Target, an OmpA family protein from Azospirillum: MELLTVLFDGTATALPEPAQTRLDTIAERMNANPQLRLQIRSYASGTPETAREARQLSLARALAVRERLGTAGIASTRVDIRAMGMEAAGGAPDRLDVEFLNQ

Starting nanobody, numbered sequentially along the chain: QVKLQQSGGGLVQPGGSLRLSCAASESDLDVIQRGWYRQAPGNQRELVATISSGGIINYADSVKGRFTISRDNAKNTVYLQMNNLEPGDTAVYYCNLIERLSPTVKLHYWGQGTQVTVSS

Structure prediction before any mutation:
Amino acid sequence: MELLTVLFDGTATALPEPAQTRLDTIAERMNANPQLRLQIRSYASGTPETAREARQLSLARALAVRERLGTAGIASTRVDIRAMGMEAAGGAPDRLDVEFLNQ
Amino acid sequence: QVKLQQSGGGLVQPGGSLRLSCAASESDLDVIQRGWYRQAPGNQRELVATISSGGIINYADSVKGRFTISRDNAKNTVYLQMNNLEPGDTAVYYCNLIERLSPTVKLHYWGQGTQVTVSS
């Protein structure tokens, strides 16, 4: 189940403040429920000629989420990152989605 | 925190009808979409129907003509009218609400799920 979608402009990787606040709430739930694991799917726009840069940008976006969760006490082993680059199959090409895996 | 409370569901014979309801606990949200999804055992959760804040409705092909999504904004409630039910409609049904928290952040809320069983 998706919990949060964050949209990005251009090459931005910084999380907007409302997303940071929501991640803290998600982390509180995860601290109370040790079985919960997250998946982060991240995307970045690009061209076939810039596909590697797009994948690297999508990874940076996902790492920002993992870093915020880590500050809130969530072990990185509980966070699965899928840096998808240009492989958006719909929706905004510069975004990330956060969901629980074990629901 | 927004809670989605589902009601309705149950056991019905093929050809029967059910109406699902999903009430949101908060009314002062920038809601961009409400929806219904379902998940049968061993399957991925699949979209059933959505309704946007502007009134645009989408249905999964498997339910078109049989299911109707509607909403009552005064009650913060979305409905799924399910007619001519088939055994293949057996699943746990989940309601969904998408809130625009900011231009760049969307929050997704899910109901607790309700079982629908279509069995002869």

All structures and effects on binding are computed estimates, not measurements.

## Candidate 1

P103L, T104E and H108N altered the binder's CDR3 loop. Pro103 had grazed target Leu7, Thr104 had paired backbones with it, and His108 had contacted target Glu2 through Thr5. Predicted affinity declined sharply, so the starting sequence remained the working design. No reliable pose emerged to show which mutation was responsible.

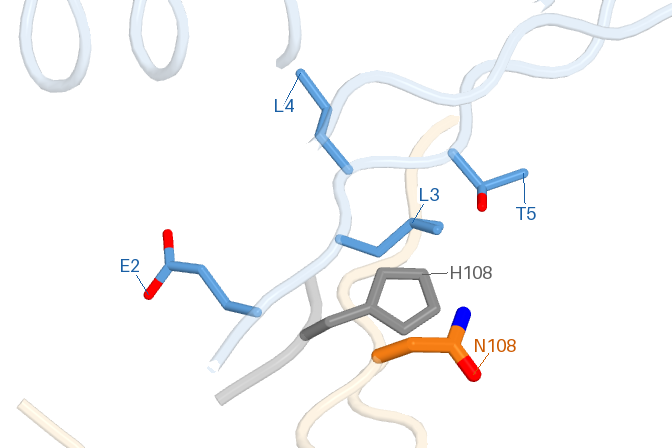
H108N near target Glu2, Leu3, Leu4 and Thr5, with the old side chain gray, the new one orange and target residues blue. Dashes in these pictures mark polar contacts in a single prediction; some don't hold up in repeat predictions, and the text doesn't count them.

## Candidate 2

E99R, P103R and K106L came next. Binder Glu99 had no lasting contact, Pro103 grazed target Leu7, and Lys106 shared a backbone hydrogen bond with target Thr5. The modelled interaction gained strength, and this became the working design.

Arg103 formed a salt bridge with target Asp9, Leu106 added packing against Thr5 while keeping the backbone bond, and Arg99 found no steady partner. Either new contact may have helped.

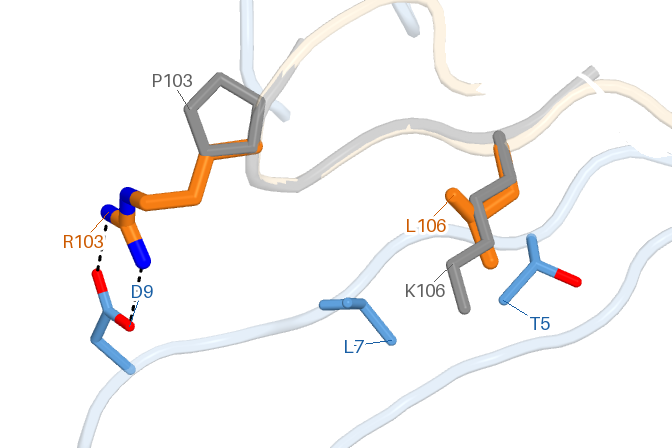
K106L and P103R with target Thr5, Leu7 and Asp9.

## Candidate 3

L106S replaced the leucine lying against target Thr5. The binder was predicted to bind less tightly, and Leu106 stayed. Serine kept the backbone bond but lost the packing. Although contacts also shifted elsewhere, this suggested that a side chain large enough to cover Thr5 was useful.

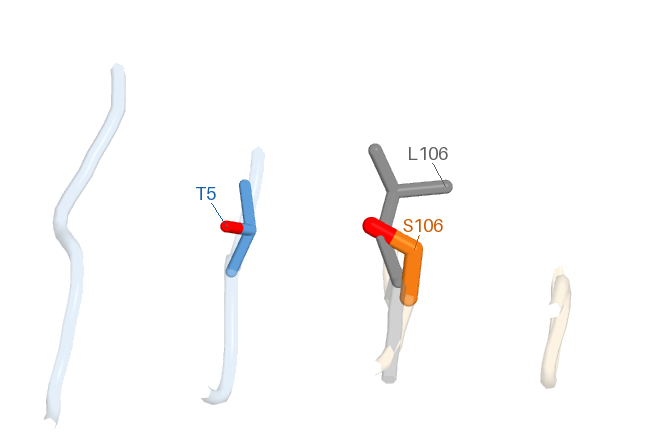
L106S beside target Thr5.

## Candidate 4

R99I, R103P and L106S changed the binder's unengaged Arg99, its bridge to target Asp9 and its leucine on target Thr5. Together they greatly lowered predicted affinity and were dropped. The pose was uncertain, though L106S had already been unfavorable alone and probably contributed.

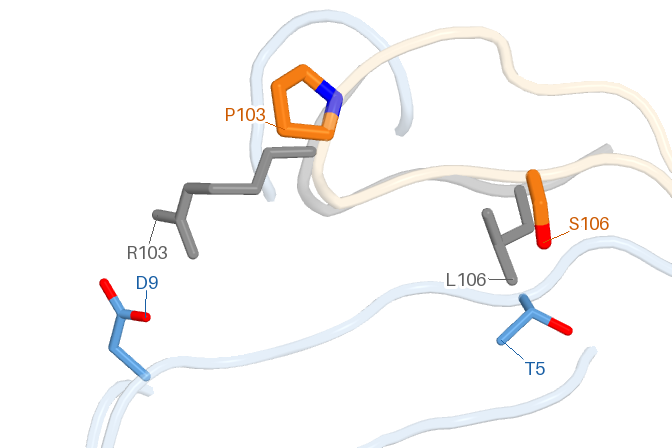
L106S and R103P with target Thr5 and Asp9.

## Candidate 5

V105T, H108R and Y109D replaced a valine on target Pro16, Pro18 and Ala19, a histidine on target Leu3 through Thr5, and a tyrosine brushing target Arg22. With these in place, computed binding fell steeply, and none was kept.

Arg108 gained a salt bridge to target Glu2 but left Leu4, Thr105 lost Pro16, and Asp109 made no steady contact. The new charge pair may not have repaid the lost nonpolar packing.

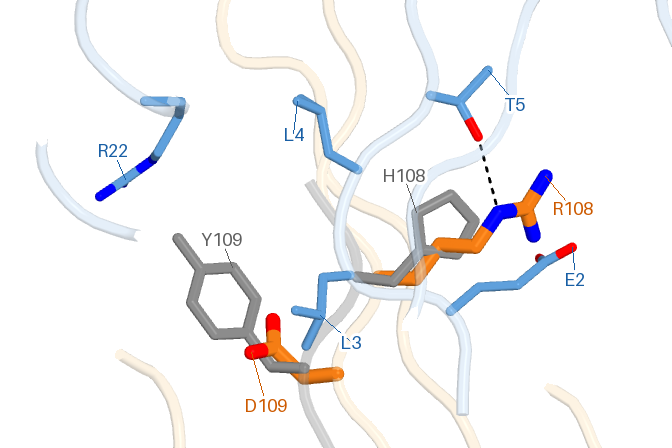
H108R and Y109D with target Glu2 through Thr5 and Arg22.

## Candidate 6

H108V removed a histidine that packed against target Leu3 and Leu4 and hydrogen-bonded to Thr5. The variant was expected to associate less readily than the working design and was set aside. Valine retained the backbone bond and packing at Leu3 but lost Leu4 and Thr5, plausibly because its side chain is short and cannot hydrogen-bond.

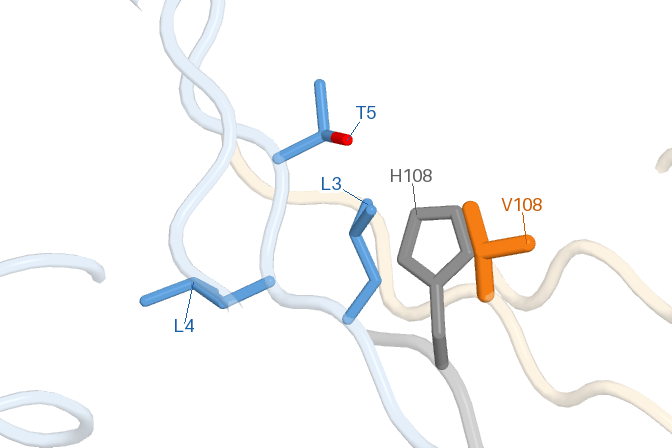
H108V with target Leu3, Leu4 and Thr5.

## Candidate 7

S102F, V105K and L106A changed a serine grazing target Pro18, the valine on the target's Pro16, Pro18 and Ala19 patch, and the leucine on target Thr5. Predicted affinity declined greatly, leaving the working design unchanged. No dependable pose was found, but lysine's charge would likely suit that nonpolar patch poorly, and alanine offers little packing.

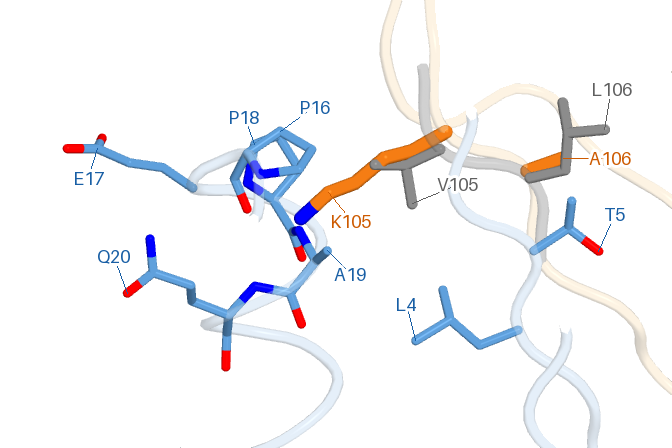
V105K and L106A laid onto the earlier design's pose, near target Leu4, Thr5 and Pro16 through Gln20.

## Candidate 8

S102Y and H108Q replaced the serine near target Pro18 and the histidine spanning target Leu3 through Thr5. The modelled interaction lost strength, and both were discarded. Tyr102 settled against Pro18, but Gln108 held only Leu3. The resemblance to H108V suggested that a flexible amide could not stand in for the ring, though glutamine was not tested alone.

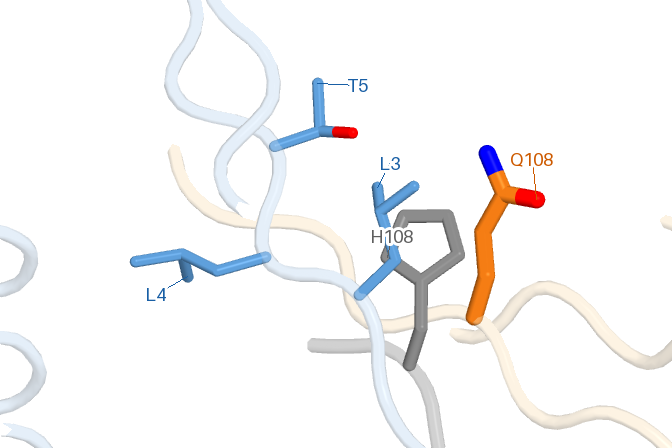
H108Q with target Leu3, Leu4 and Thr5.

## Candidate 9

L101M, R103N and H108L altered the binder's contacts with target Pro18, Asp9 and Leu3 through Thr5, respectively. This binder was predicted to bind far less tightly and was not retained. Its pose was unresolved, so the loss of His108 was only a plausible contributor.

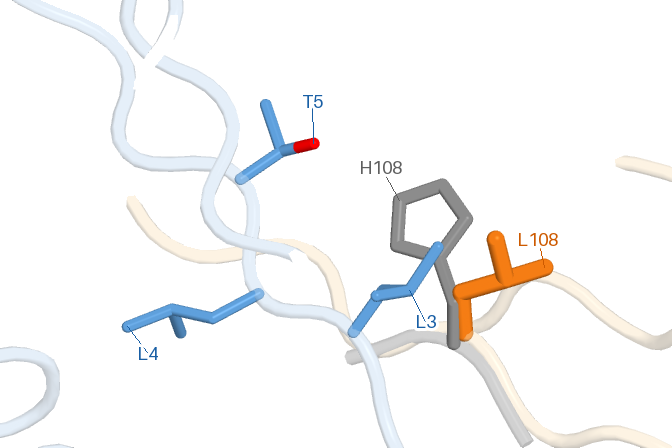
H108L with target Leu3, Leu4 and Thr5.

## Candidate 10

T104L replaced a threonine that rested on target Leu7 and shared a backbone hydrogen bond with it. The mutation raised predicted affinity and joined the working design. Leu104 kept both contacts and also reached target Pro16. Its longer, nonpolar side chain probably fitted better between those hydrophobic residues.

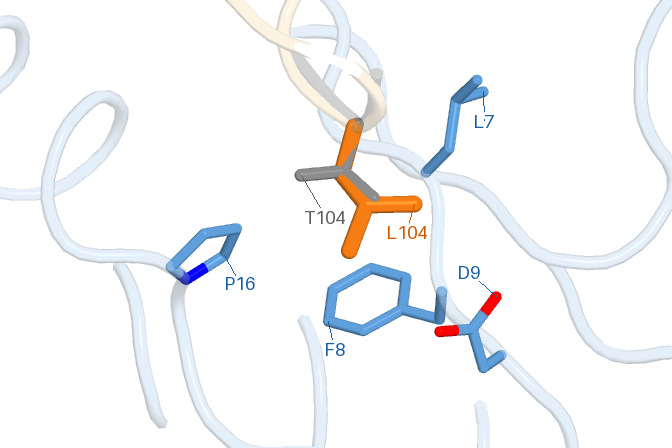
T104L with target Leu7, Phe8, Asp9 and Pro16.

## Candidate 11

V105S, L106I and L107P changed consecutive binder residues lying on the target's proline patch, Thr5 and Arg22. Computed binding fell sharply, and all were dropped. No trustworthy pose emerged. Serine may have given up hydrophobic contact, while proline could have distorted the stretch paired with the target strand.

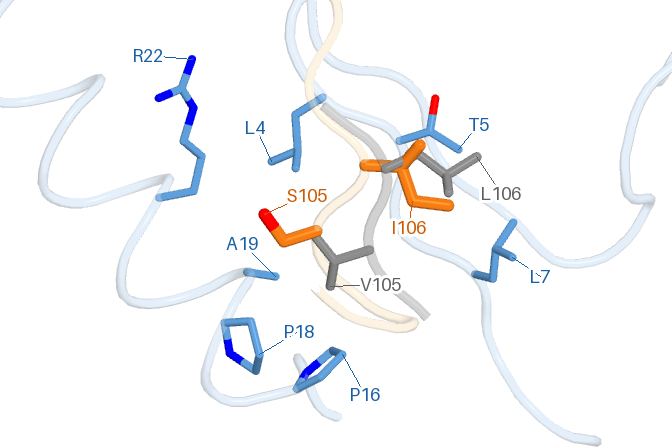
L106I and V105S laid onto the earlier design's pose, near target Thr5, Pro16, Pro18 and Ala19.

## Candidate 12

L101F, L107Y and H108V replaced leucines on target Pro18 and Arg22 and the histidine along target Glu2 through Thr5. The variant was expected to associate much less readily and was rejected.

Phe101 added target Arg22 and Tyr107 added target Leu4, but Val108 held only Leu3, and binder Arg45 and Tyr94 left target Met1. H108V probably explained part of the decline, and the larger rings may have shifted the fit.

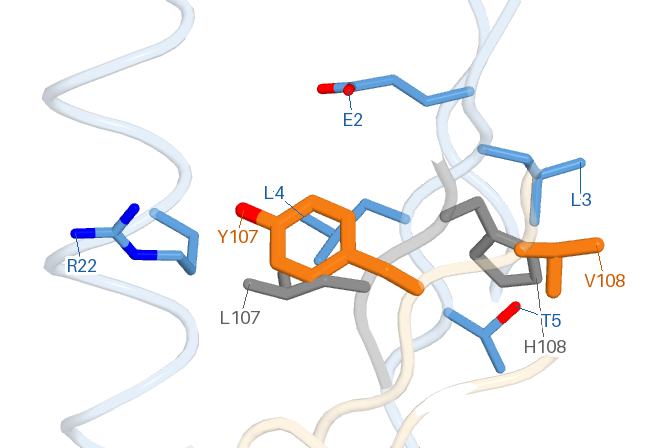
H108V and L107Y with target Glu2 through Thr5 and Arg22.

## Candidate 13

H108E put an acid where histidine had contacted target Glu2 through Thr5. Predicted affinity declined, so His108 stayed. Glu108 kept only Leu3, and binder Arg45 and Tyr94 again lost target Met1. Repulsion from Glu2 was possible, but neutral replacements had also fared poorly, pointing to the loss of histidine's combined packing and hydrogen bonding.

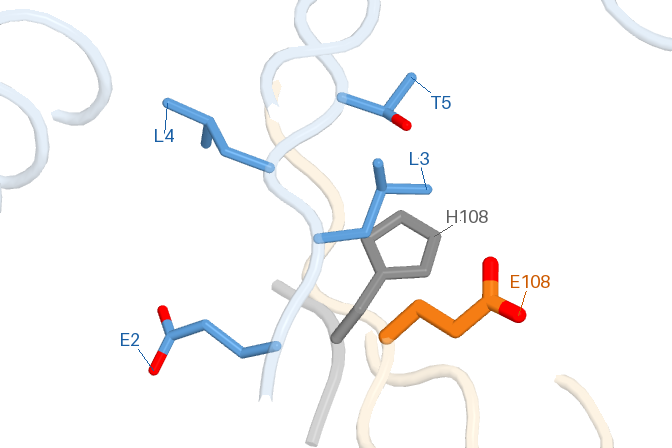
H108E with target Glu2, Leu3, Leu4 and Thr5.

## Candidate 14

R103T and L104P replaced the arginine bridging to target Asp9 and the leucine on target Leu7 and Pro16. The modelled interaction weakened greatly, and neither was carried forward.

Thr103 merely brushed Leu7, Pro104 preserved the leucine's contacts, and binder Val105 slipped off Pro16. The missing salt bridge or proline's constraint on the loop could have mattered, but their effects were not separated.

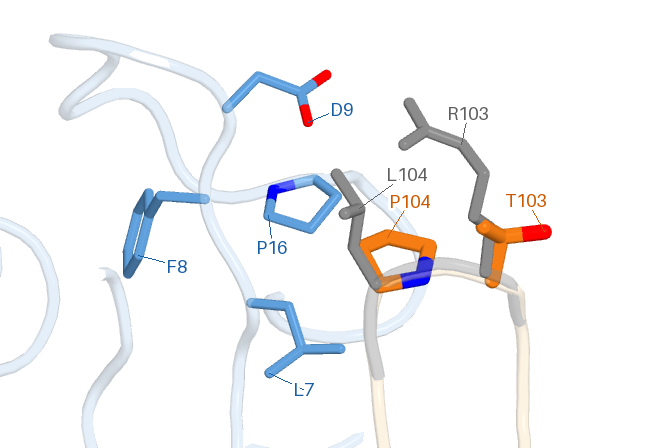
L104P and R103T with target Leu7, Phe8, Asp9 and Pro16.

## Candidate 15

Y109W enlarged a binder ring that only skimmed target Arg22. The binder was predicted to bind less tightly, and tyrosine was retained. Tryptophan just grazed target Met1 and Arg22, while binder Tyr94 lost Met1 and His108 lost target Glu2 and Leu4. The added bulk apparently disturbed neighboring contacts.

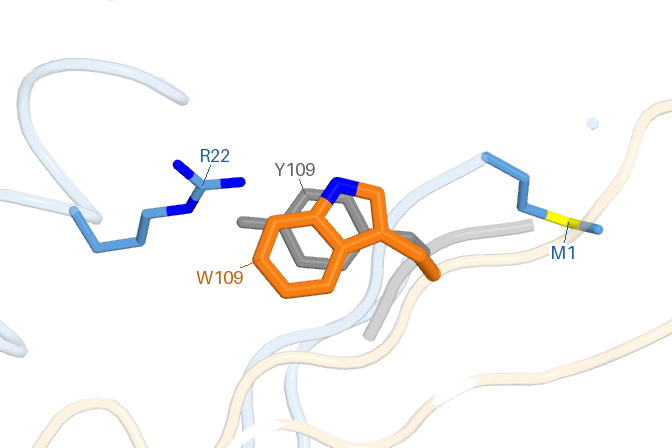
Y109W with target Met1 and Arg22.

## Candidate 16

L101P and R103K changed the leucine on target Pro18 and the arginine paired with target Asp9. Introducing them raised predicted affinity, and both entered the working design.

Pro101 stayed on Pro18, while Lys103 lost the salt bridge, which was evidently dispensable here. Binder Gln1 now reached target Thr25, and binder His108 and Tyr109 engaged target Arg22 through a backbone hydrogen bond and packing, respectively. Proline may have settled the loop against the target helix, though neither mutation was tried alone.

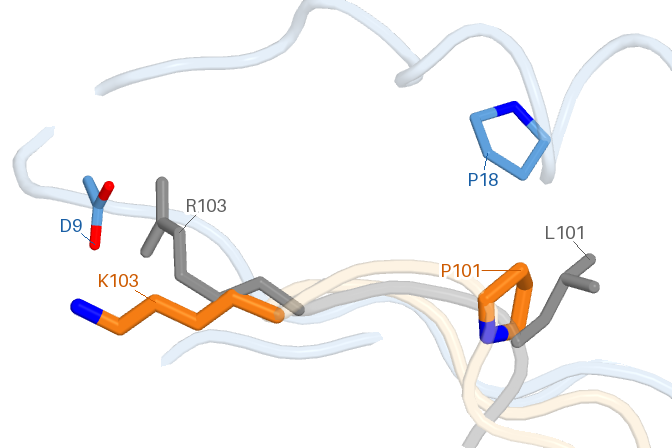
R103K and L101P with target Asp9 and Pro18.

## Candidate 17

L107V shortened the side chain resting on target Arg22. Computed binding fell steeply, so Leu107 remained. Valine still touched Arg22, but binder Gln1, Pro101 and His108 lost their respective contacts with target Thr25, Pro18 and Arg22. Leucine's reach and shape probably helped seat the binder along this helix.

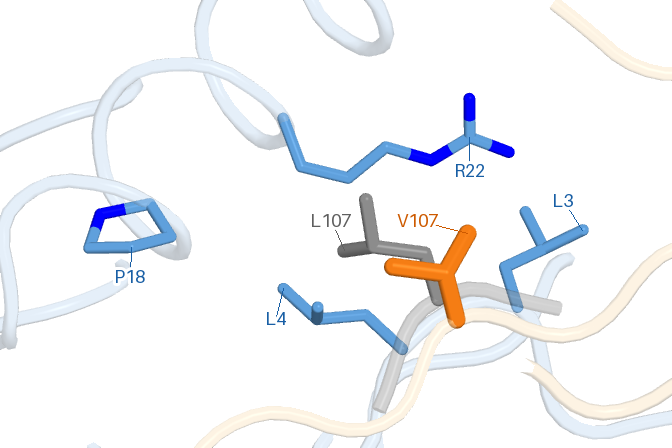
L107V with target Leu3, Leu4, Pro18 and Arg22.

## Candidate 18

Y109H replaced a tyrosine that by now both packed against target Arg22 and hydrogen-bonded to it. The variant was expected to associate less readily and was not kept. Histidine made only glancing contact, probably because it lacked the reach of tyrosine's ring and hydroxyl.

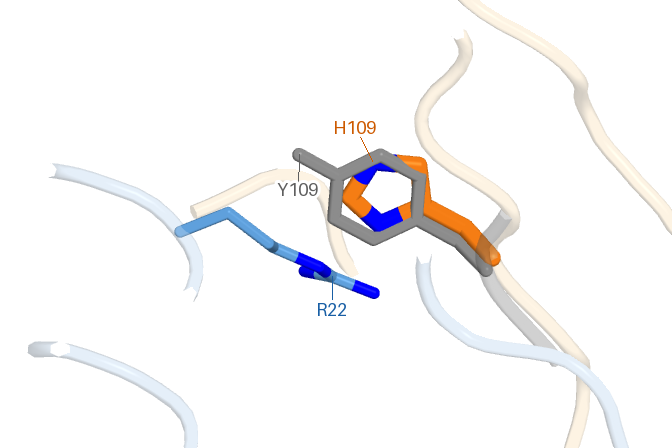
Y109H beside target Arg22.

## The final design and the target's preferences

Candidate 16 was the best overall, with predicted binding far above the start and a confidently modelled interface. It carried E99R, L101P, P103K, T104L and K106L.

Final sequence: QVKLQQSGGGLVQPGGSLRLSCAASESDLDVIQRGWYRQAPGNQRELVATISSGGIINYADSVKGRFTISRDNAKNTVYLQMNNLEPGDTAVYYCNLIRRPSKLVLLHYWGQGTQVTVSS

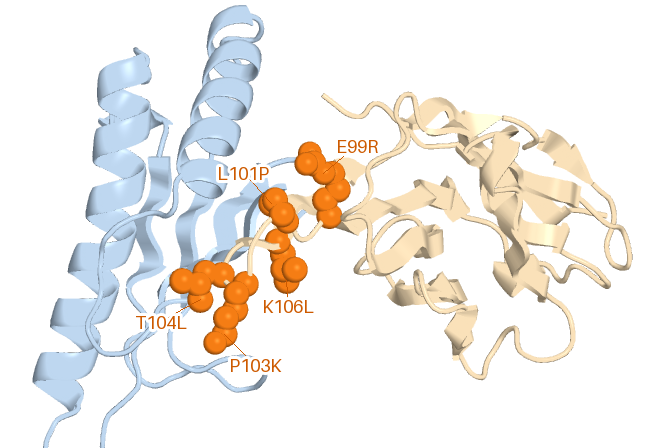
The final complex, with the target pale blue, the binder pale orange and side chains that differ from the start as orange spheres.

The predictions favored a CDR3 whose backbone at positions 104, 106 and 108 paired with target strand residues Leu7, Thr5 and Leu3. Along it, they preferred leucine at 104 to reach target Pro16, valine at 105 on the proline patch, leucine at 106 over Thr5, and histidine at 108 for both packing and hydrogen bonding.

Against the target helix, they favored binder Leu107 and Tyr109 on Arg22, and Pro101, introduced together with Lys103, on Pro18. Framework Gln1 also met that helix, while binder Arg45, Tyr94 and Trp110 packed around target Met1, though none of these was varied.

The predictions argued against replacing His108, shrinking Leu106 or Leu107, or resizing the ring at 109. Polar residues at 105 and proline at 104 or 107 also looked unfavorable, but appeared only in combinations. New salt bridges or aromatic contacts did not rescue candidates that gave up these core interactions.